The target is the ribosomal processing cysteine protease Prp, from Bacillota.

Target sequence: MISVAITKRNNQYYSILFDGHAGYDDAGYDIVCSAVSVLVLNTINSIEKFTDDAMTTEFVEEDGHIFTTFPESLSEKSQVLLDAMLLGLEEIQKQYGDEYISLLYKEV

Starting nanobody (VHH) binder, numbered sequentially along the chain: EVQLVESGGGLVQAGGSLGLSCSASGLTVRDSSTGWYRQAPGKQREFVARIFSLDEEVYADTVKGRFTISRDNAKNTVYLQMNSLKPEDTAVYYCSSIDKGQNQYWGQGTLVTVSS

Predicted starting complex, target first:
Amino acid sequence: MISVAITKRNNQYYSILFDGHAGYDDAGYDIVCSAVSVLVLNTINSIEKFTDDAMTTEFVEEDGHIFTTFPESLSEKSQVLLDAMLLGLEEIQKQYGDEYISLLYKEV
Amino acid sequence: EVQLVESGGGLVQAGGSLGLSCSASGLTVRDSSTGWYRQAPGKQREFVARIFSLDEEVYADTVKGRFTISRDNAKNTVYLQMNSLKPEDTAVYYCSSIDKGQNQYWGQGTLVTVSS
Repeated sequence: MISVAITKRNNQYYSILFDGHAGYDDAGYDIVCSAVSVLVLNTINSIEKFTDDAMTTEFVEEDGHIFTTFPESLSEKSQVLLDAMLLGLEEIQKQYGDEYISLLYKEV
Repeated sequence: EVQLVESGGGLVQAGGSLGLSCSASGLTVRDSSTGWYRQAPGKQREFVARIFSLDEEVYADTVKGRFTISRDNAKNTVYLQMNSLKPEDTAVYYCSSIDKGQNQYWGQGTLVTVSS
């Protein structure tokens, strides 16, 4: 099962944790893992390319972990990009079901 | 030179607890991503737990709720508290850290044996 945890602080995005390592080998998992990882990575890359917002990413490729944090306030562009990412993730979860992807929302 | 040294391994009965330590030198655990892995004889090494730079934690499903990873920045040490141990937890436990430059380092391992 793929896991994405989204943490907010004061109603603003604070961090994203992608954990893609926990799946069993099956073709549906590979498709969902690829779709989720592209959504997460494209969002991170878009924030870096199109904004000056502060962002750090810790990547552990062999375990399929991506941990991204936003230490400062985010521009409107980044908020829209992250909202679009969540929209896509929620549609993937709706299409494939909770056995393939878990979305966790936290407040700190 | 970067060194990671695991300690705290040993023999424990099923249902018992054991705490592991990973002491780092040449690398600052505050600024690193540090994980625990384990390898049973004849099996592939598997992920156990990881702590990221802001203390975000991730666990393998097989240990979630039983194991806790933590970090002491003053001692430059990462810990793995293992509770409710099972015979299937028997393995050599390794710590590994990834620095800001994406260089990965490994310790030598510490053996944990859980008897029934």

All structures and binding outcomes here are computed predictions, and none comes from an assay.

## Candidate 1: position 52

Does F52V, in the binder's CDR2, disrupt association with the target? Yes, association is predicted to be severely disrupted. The F52 ring lies against L17, E58, H65 and F67 on the target's strands, whereas the valine variant has no reliable bound pose. Valine is hydrophobic too, but probably too short to cover this patch. The starting design stays.

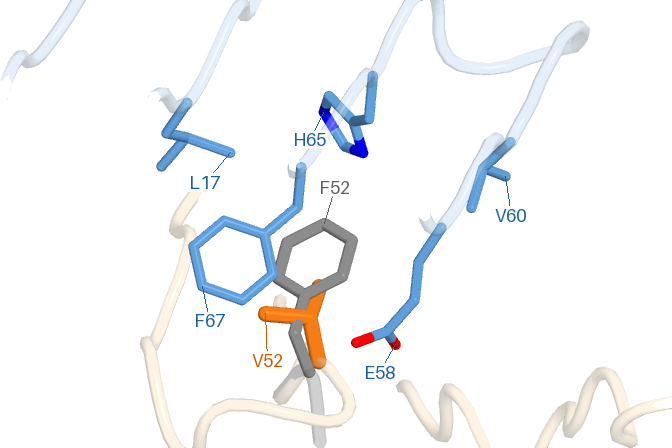
F52V overlaid on the earlier pose near target L17, E58, V60, H65 and F67, with the old side chain gray, the new one orange and target residues blue. These views use one predicted model apiece and draw its polar contacts as dashes; some don't hold up in repeat predictions, and the text doesn't count them.

## Candidate 2: positions 33 and 98

How do S33A in CDR1 and I98V in CDR3 change affinity for the target? They probably raise it. Residue 33 still only grazes target E58 and V60, and valine 98 rests on V60 as isoleucine did. Elsewhere, binder R50 gains a hydrogen bond to target H65, and binder L54 now packs against target Y14.

Slightly smaller side chains may let the nanobody settle more snugly, though neither change can be credited alone. Both are carried forward in the best design so far.

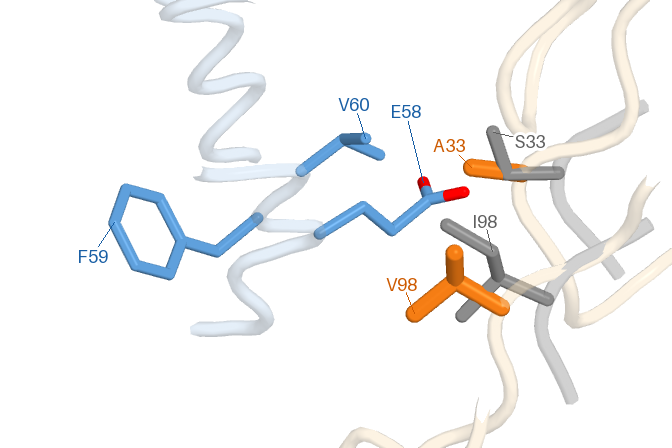
S33A and I98V with target E58, F59 and V60.

## Candidate 3: position 52

Is F52S a neutral change as far as binding goes? No, it is predicted to be highly detrimental. The ring's packing on target L17, E58, H65 and F67 gives way to a complex that cannot be modelled with confidence. Small, polar serine presumably leaves this largely hydrophobic patch uncovered, and F52 is kept.

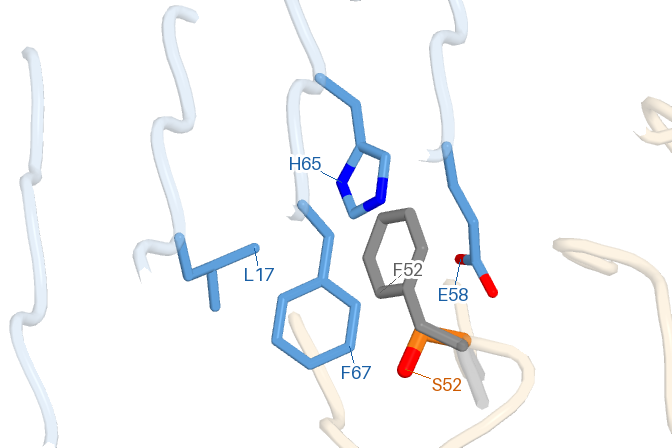
F52S with target L17, E58, H65 and F67.

## Candidate 4: positions 53 and 104

Do S53Y in CDR2 and Q104Y in CDR3 undermine the best design so far? Yes, they are expected to weaken binding. S53 hydrogen-bonds to target E58 through both backbone and side chain, and tyrosine retains only the backbone bond. Binder framework residue F47 also loses its packing on target D63.

There are gains. Where Q104 only brushed target E62, Y104 packs on V60 and E62 and hydrogen-bonds to the E62 backbone, while binder Q102 bonds to the backbone of target E61. These apparently fail to offset the losses, and neither change is kept.

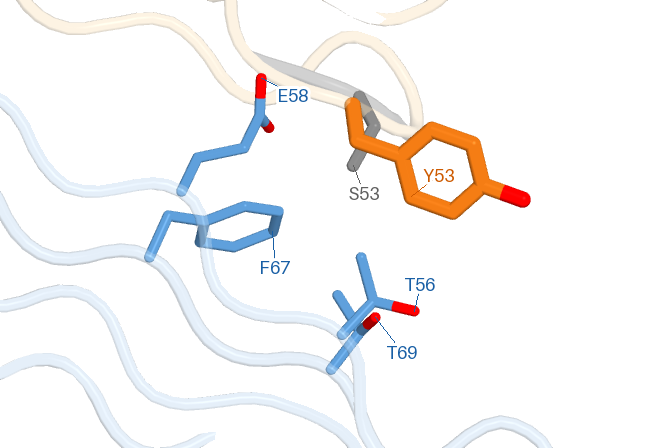
S53Y with target T56, E58, F67 and T69.

## Candidate 5: positions 32 and 54

After S32G in CDR1 and L54P in CDR2, does binding go down? Yes, predicted binding falls sharply. Beforehand, S32 skims target E58 and L54 packs against target Y14 and T69; afterwards, no dependable pose emerges. Glycine loosens a backbone and proline constrains it, so either could upset its loop. Both are dropped.

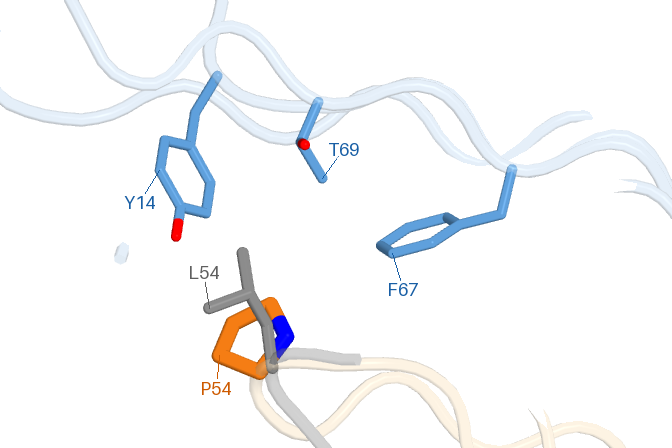
L54P with target Y14, F67 and T69.

## Candidate 6: position 53

With S53F, is binding tightened or loosened? Greatly loosened, going by the prediction. The backbone hydrogen bond to target E58 survives, but the side-chain bond disappears, and neighboring binder L54 comes away from target T69. As with tyrosine, a bulky ring seems a poor substitute for a small hydroxyl that reaches the glutamate. S53 stays.

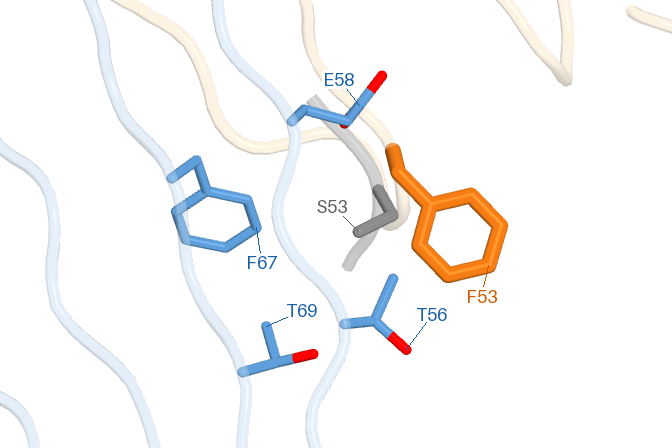
S53F with target T56, E58, F67 and T69.

## Candidate 7: position 53

Does S53D disrupt the binder's association with the target? Yes, the modelled association suffers badly. Serine donates a hydrogen bond to target E58, while the aspartate variant finds no convincing pose. Aspartate is fairly small and polar, but it normally cannot donate that bond, and its negative charge would probably repel E58. The change is discarded.

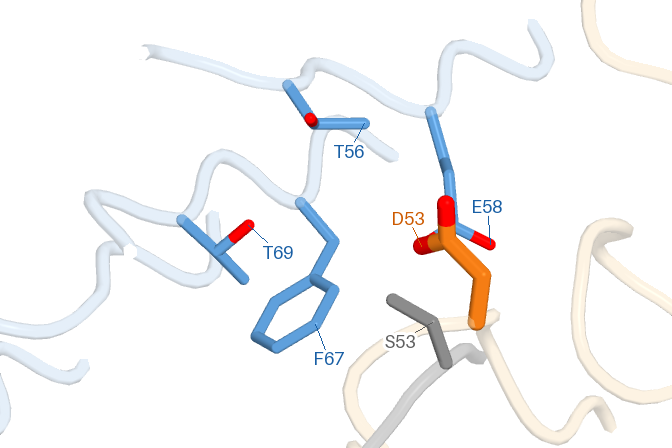
S53D overlaid on the earlier pose near target T56, E58, F67 and T69.

## Candidate 8: positions 52 and 98

How does pairing F52S with V98M change affinity? It probably lowers it a great deal. Binder F52 normally covers target L17, E58, H65 and F67, and V98 sits on target V60, but this variant cannot be placed reliably. F52S alone has the same predicted result, so we learn only that methionine does not rescue it. Neither is adopted.

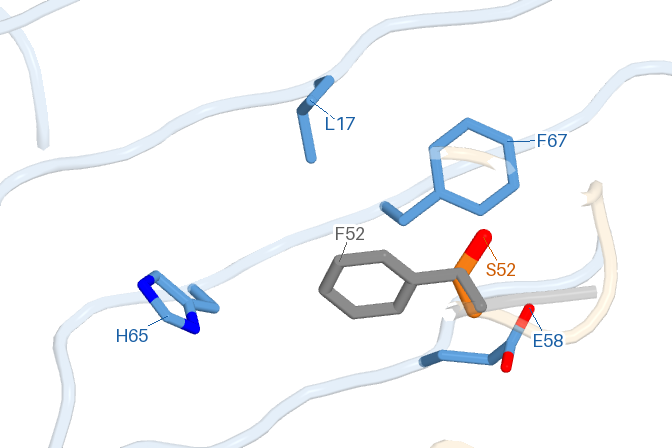
F52S overlaid on the earlier pose near target L17, E58, H65 and F67.

## Candidate 9: position 52

Is F52N neutral for binding? No, it is computed to be very harmful. Once more, removing the ring from target L17, E58, H65 and F67 leaves the pose uncertain. Asparagine's flat amide does no better than valine or serine, which suggests that the site needs a broad hydrophobic face. F52 remains.

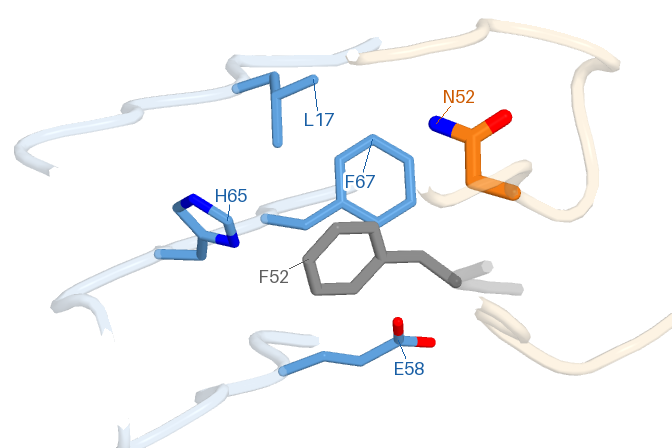
F52N with target L17, E58, H65 and F67.

## Candidate 10: position 57

Does E57T, in CDR2, undermine what the best design so far does well? No, it is predicted to build on it. Glutamate and threonine both make only glancing contact with target L17, so the contacts do not explain the gain. Shedding a negative charge may help against an acidic target surface, but that is conjecture. T57 joins A33 and V98 in the best design so far.

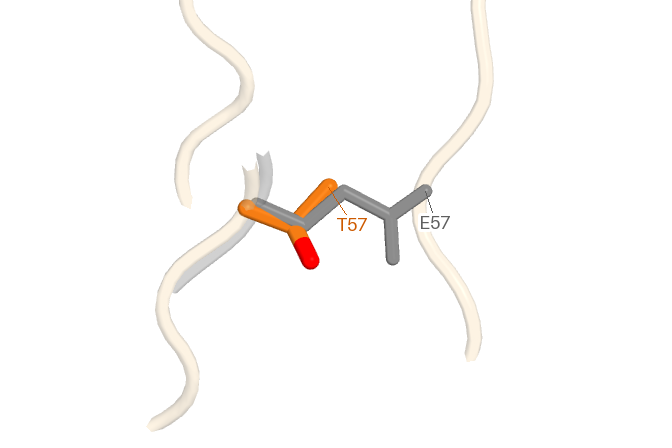
E57T, with no target residue close enough to be drawn.

## Candidate 11: positions 50 and 104

Does binding drop after R50S in CDR2 and Q104V in CDR3? Yes, it is expected to drop steeply. Binder R50 packs on target V60, forms a salt bridge with D63 and hydrogen-bonds to H65, whereas serine merely brushes D63 and H65. Residue 104 loses its faint contact with target E62, and binder F52 gains packing on target V60.

Losing arginine's reach and charge is the likelier cause, although this pair cannot establish that. Both changes are left behind.

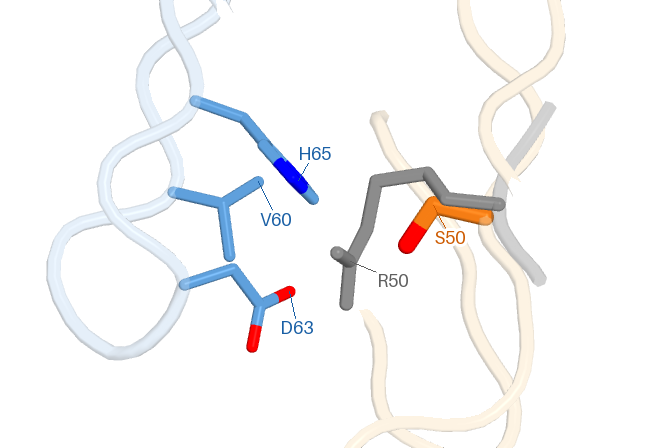
R50S with target V60, D63 and H65.

## Candidate 12: position 101

With G101A, in CDR3, is binding tightened or loosened? Seemingly neither, in the model. Neither glycine nor alanine makes lasting contact with the target, so the extra methyl group probably has nothing to grip or clash with. The best design so far keeps G101.

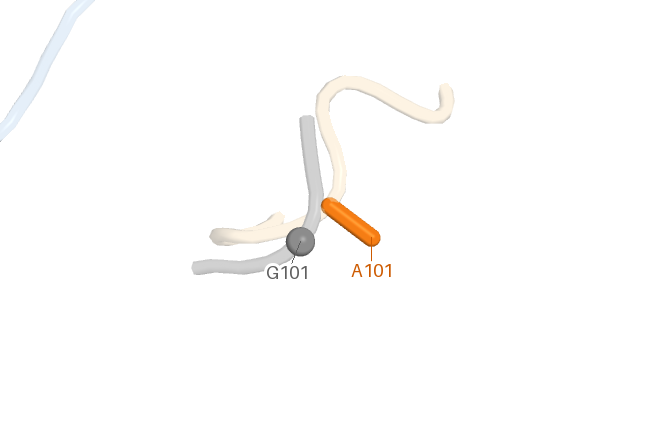
G101A, with no target residue near enough to be shown.

## Candidate 13: positions 30 and 100

Do R30S in CDR1 and K100R in CDR3 disrupt association? No, predicted association is essentially unaffected. Residue 30 has no stable target contact in either form. Arginine at 100 keeps lysine's charge and just reaches target T56, where lysine had no steady partner. Both positions appear peripheral, and neither change is carried forward.

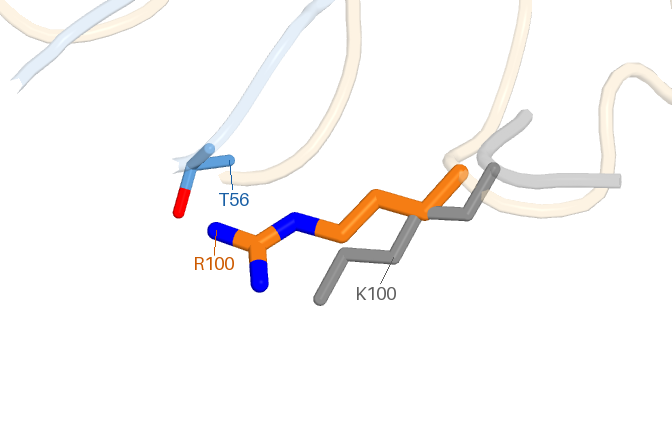
K100R with target T56.

## Candidate 14: position 32

How does S32A change affinity for the target? It probably leaves it about the same. Alanine skims target E58 just as serine does, so this hydroxyl, unlike that of binder S53, seems dispensable. With no clear gain, S32 stays.

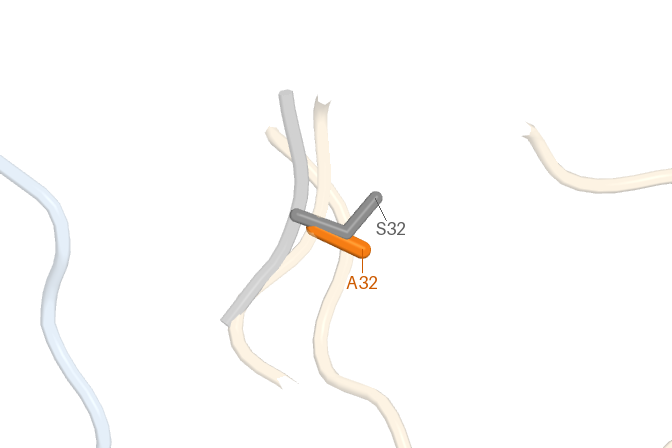
S32A, with no target residue close enough to appear.

## Candidate 15: positions 33 and 54

Is the combination of A33Y and L54Y neutral for binding? No, it is predicted to be detrimental. Where A33 hardly meets target E58 and V60, Y33 packs against E58, F59 and V60 and hydrogen-bonds to the F59 backbone. However, Y54 keeps only target T69, losing leucine's contact with Y14, and binder framework residue R45 loses its salt bridge to target E62.

The larger rings may shift the binder at the expense of existing contacts, though their separate effects are unknown. Neither is kept.

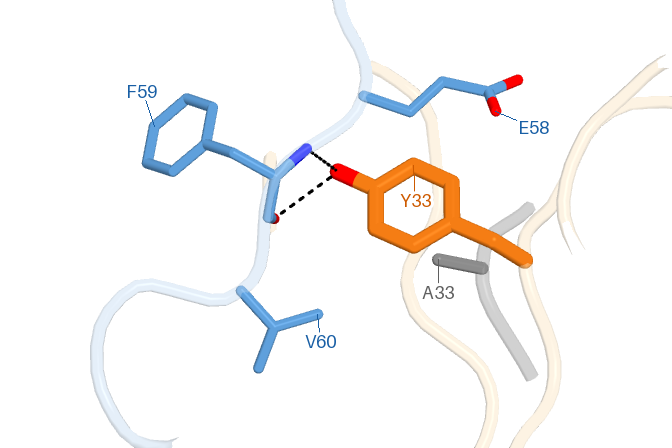
A33Y with target E58, F59 and V60.

## Candidate 16: positions 50 and 53

Do R50Y and S53V undermine the best design so far? Yes, severely, according to the prediction. Binder R50 engages target V60, D63 and H65, and S53 holds target E58; with both replaced, no trustworthy pose is found. Tyrosine lacks the charge for a salt bridge and valine lacks a hydroxyl, so either loss could matter. Both are set aside.

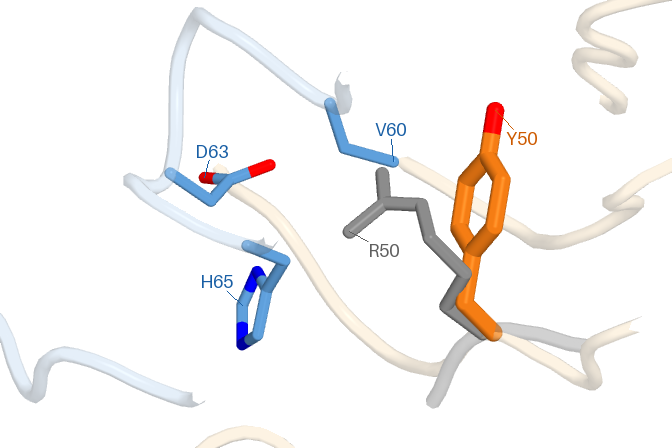
R50Y with target V60, D63 and H65.

## Candidate 17: position 54

After L54W, does binding go down? Yes, computed binding declines greatly. Leucine fits against target Y14 and T69, but tryptophan, for all its size, only grazes Y14, F67 and T69. Shape seems to matter more here than hydrophobic bulk, consistent with the pairs containing proline and tyrosine. L54 is retained.

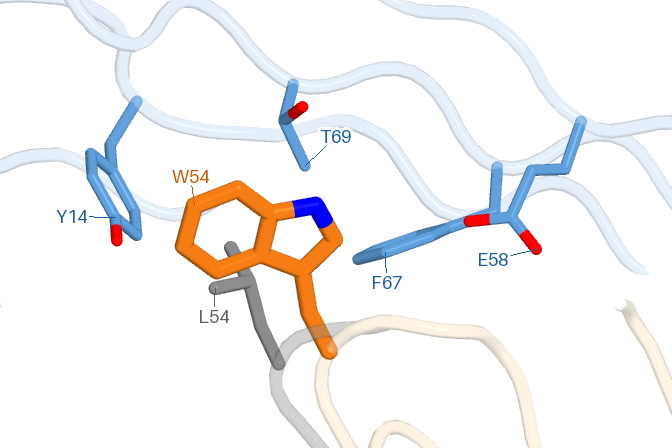
L54W with target Y14, E58, F67 and T69.

## Candidate 18: position 50

With R50G, is binding tightened or loosened? Much loosened, by the look of the prediction. Glycine has no side chain to pack on target V60, pair with D63 or bond to H65, and the pose becomes unreliable. Made alone, this change supports the inference that losing arginine also hurts the serine and tyrosine variants. R50 stays.

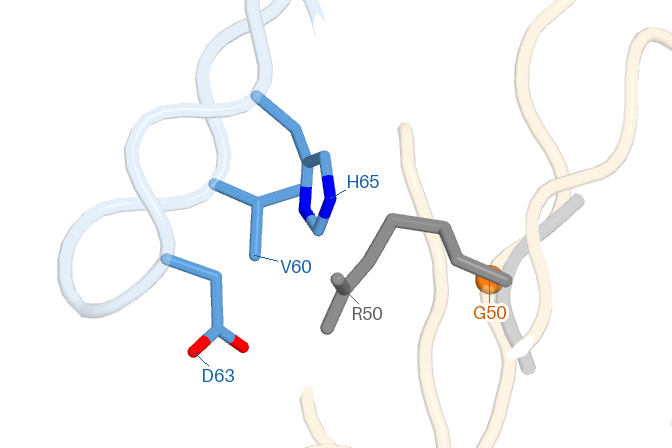
R50G with target V60, D63 and H65.

## What the predictions favor

The best design overall is candidate 10, carrying S33A, E57T and I98V. It is predicted to bind far better than the starting design, with a confidently modelled interface.

Final sequence: EVQLVESGGGLVQAGGSLGLSCSASGLTVRDSATGWYRQAPGKQREFVARIFSLDETVYADTVKGRFTISRDNAKNTVYLQMNSLKPEDTAVYYCSSVDKGQNQYWGQGTLVTVSS

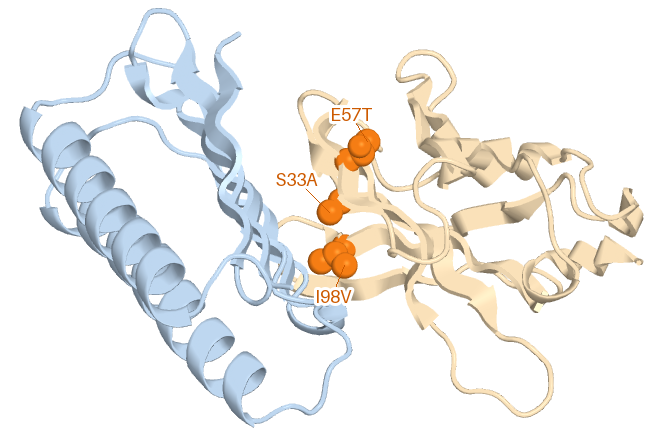
The whole final complex, with the target pale blue, the binder pale orange and side chains that differ from the start as orange spheres.

The predictions favor a binder built around CDR2. Position 50 wants a long, positive arginine for target V60, D63 and H65, and position 52 a broad aromatic ring over target L17, E58, H65 and F67. Position 53 wants serine's small hydrogen-bond donor for target E58, and position 54 a leucine-shaped side chain against target Y14 and T69.

Supporting contacts are present but were never changed directly. Binder Y37 and F47 meet target D63, binder R45 and E56 form salt bridges with target E62 and K106 respectively, binder V58 packs on target L17 and H65, and binder Q102 holds target F59.

Compact side chains are favored at binder positions 33 and 98, judged as a pair, as is threonine over glutamate at 57. The changes tried at 30, 100 and 101, and alanine at 32, make little predicted difference. The predictions argue against removing R50, shrinking F52, putting a ring or negative charge at 53, enlarging L54, or gaining peripheral contacts at the cost of these central ones.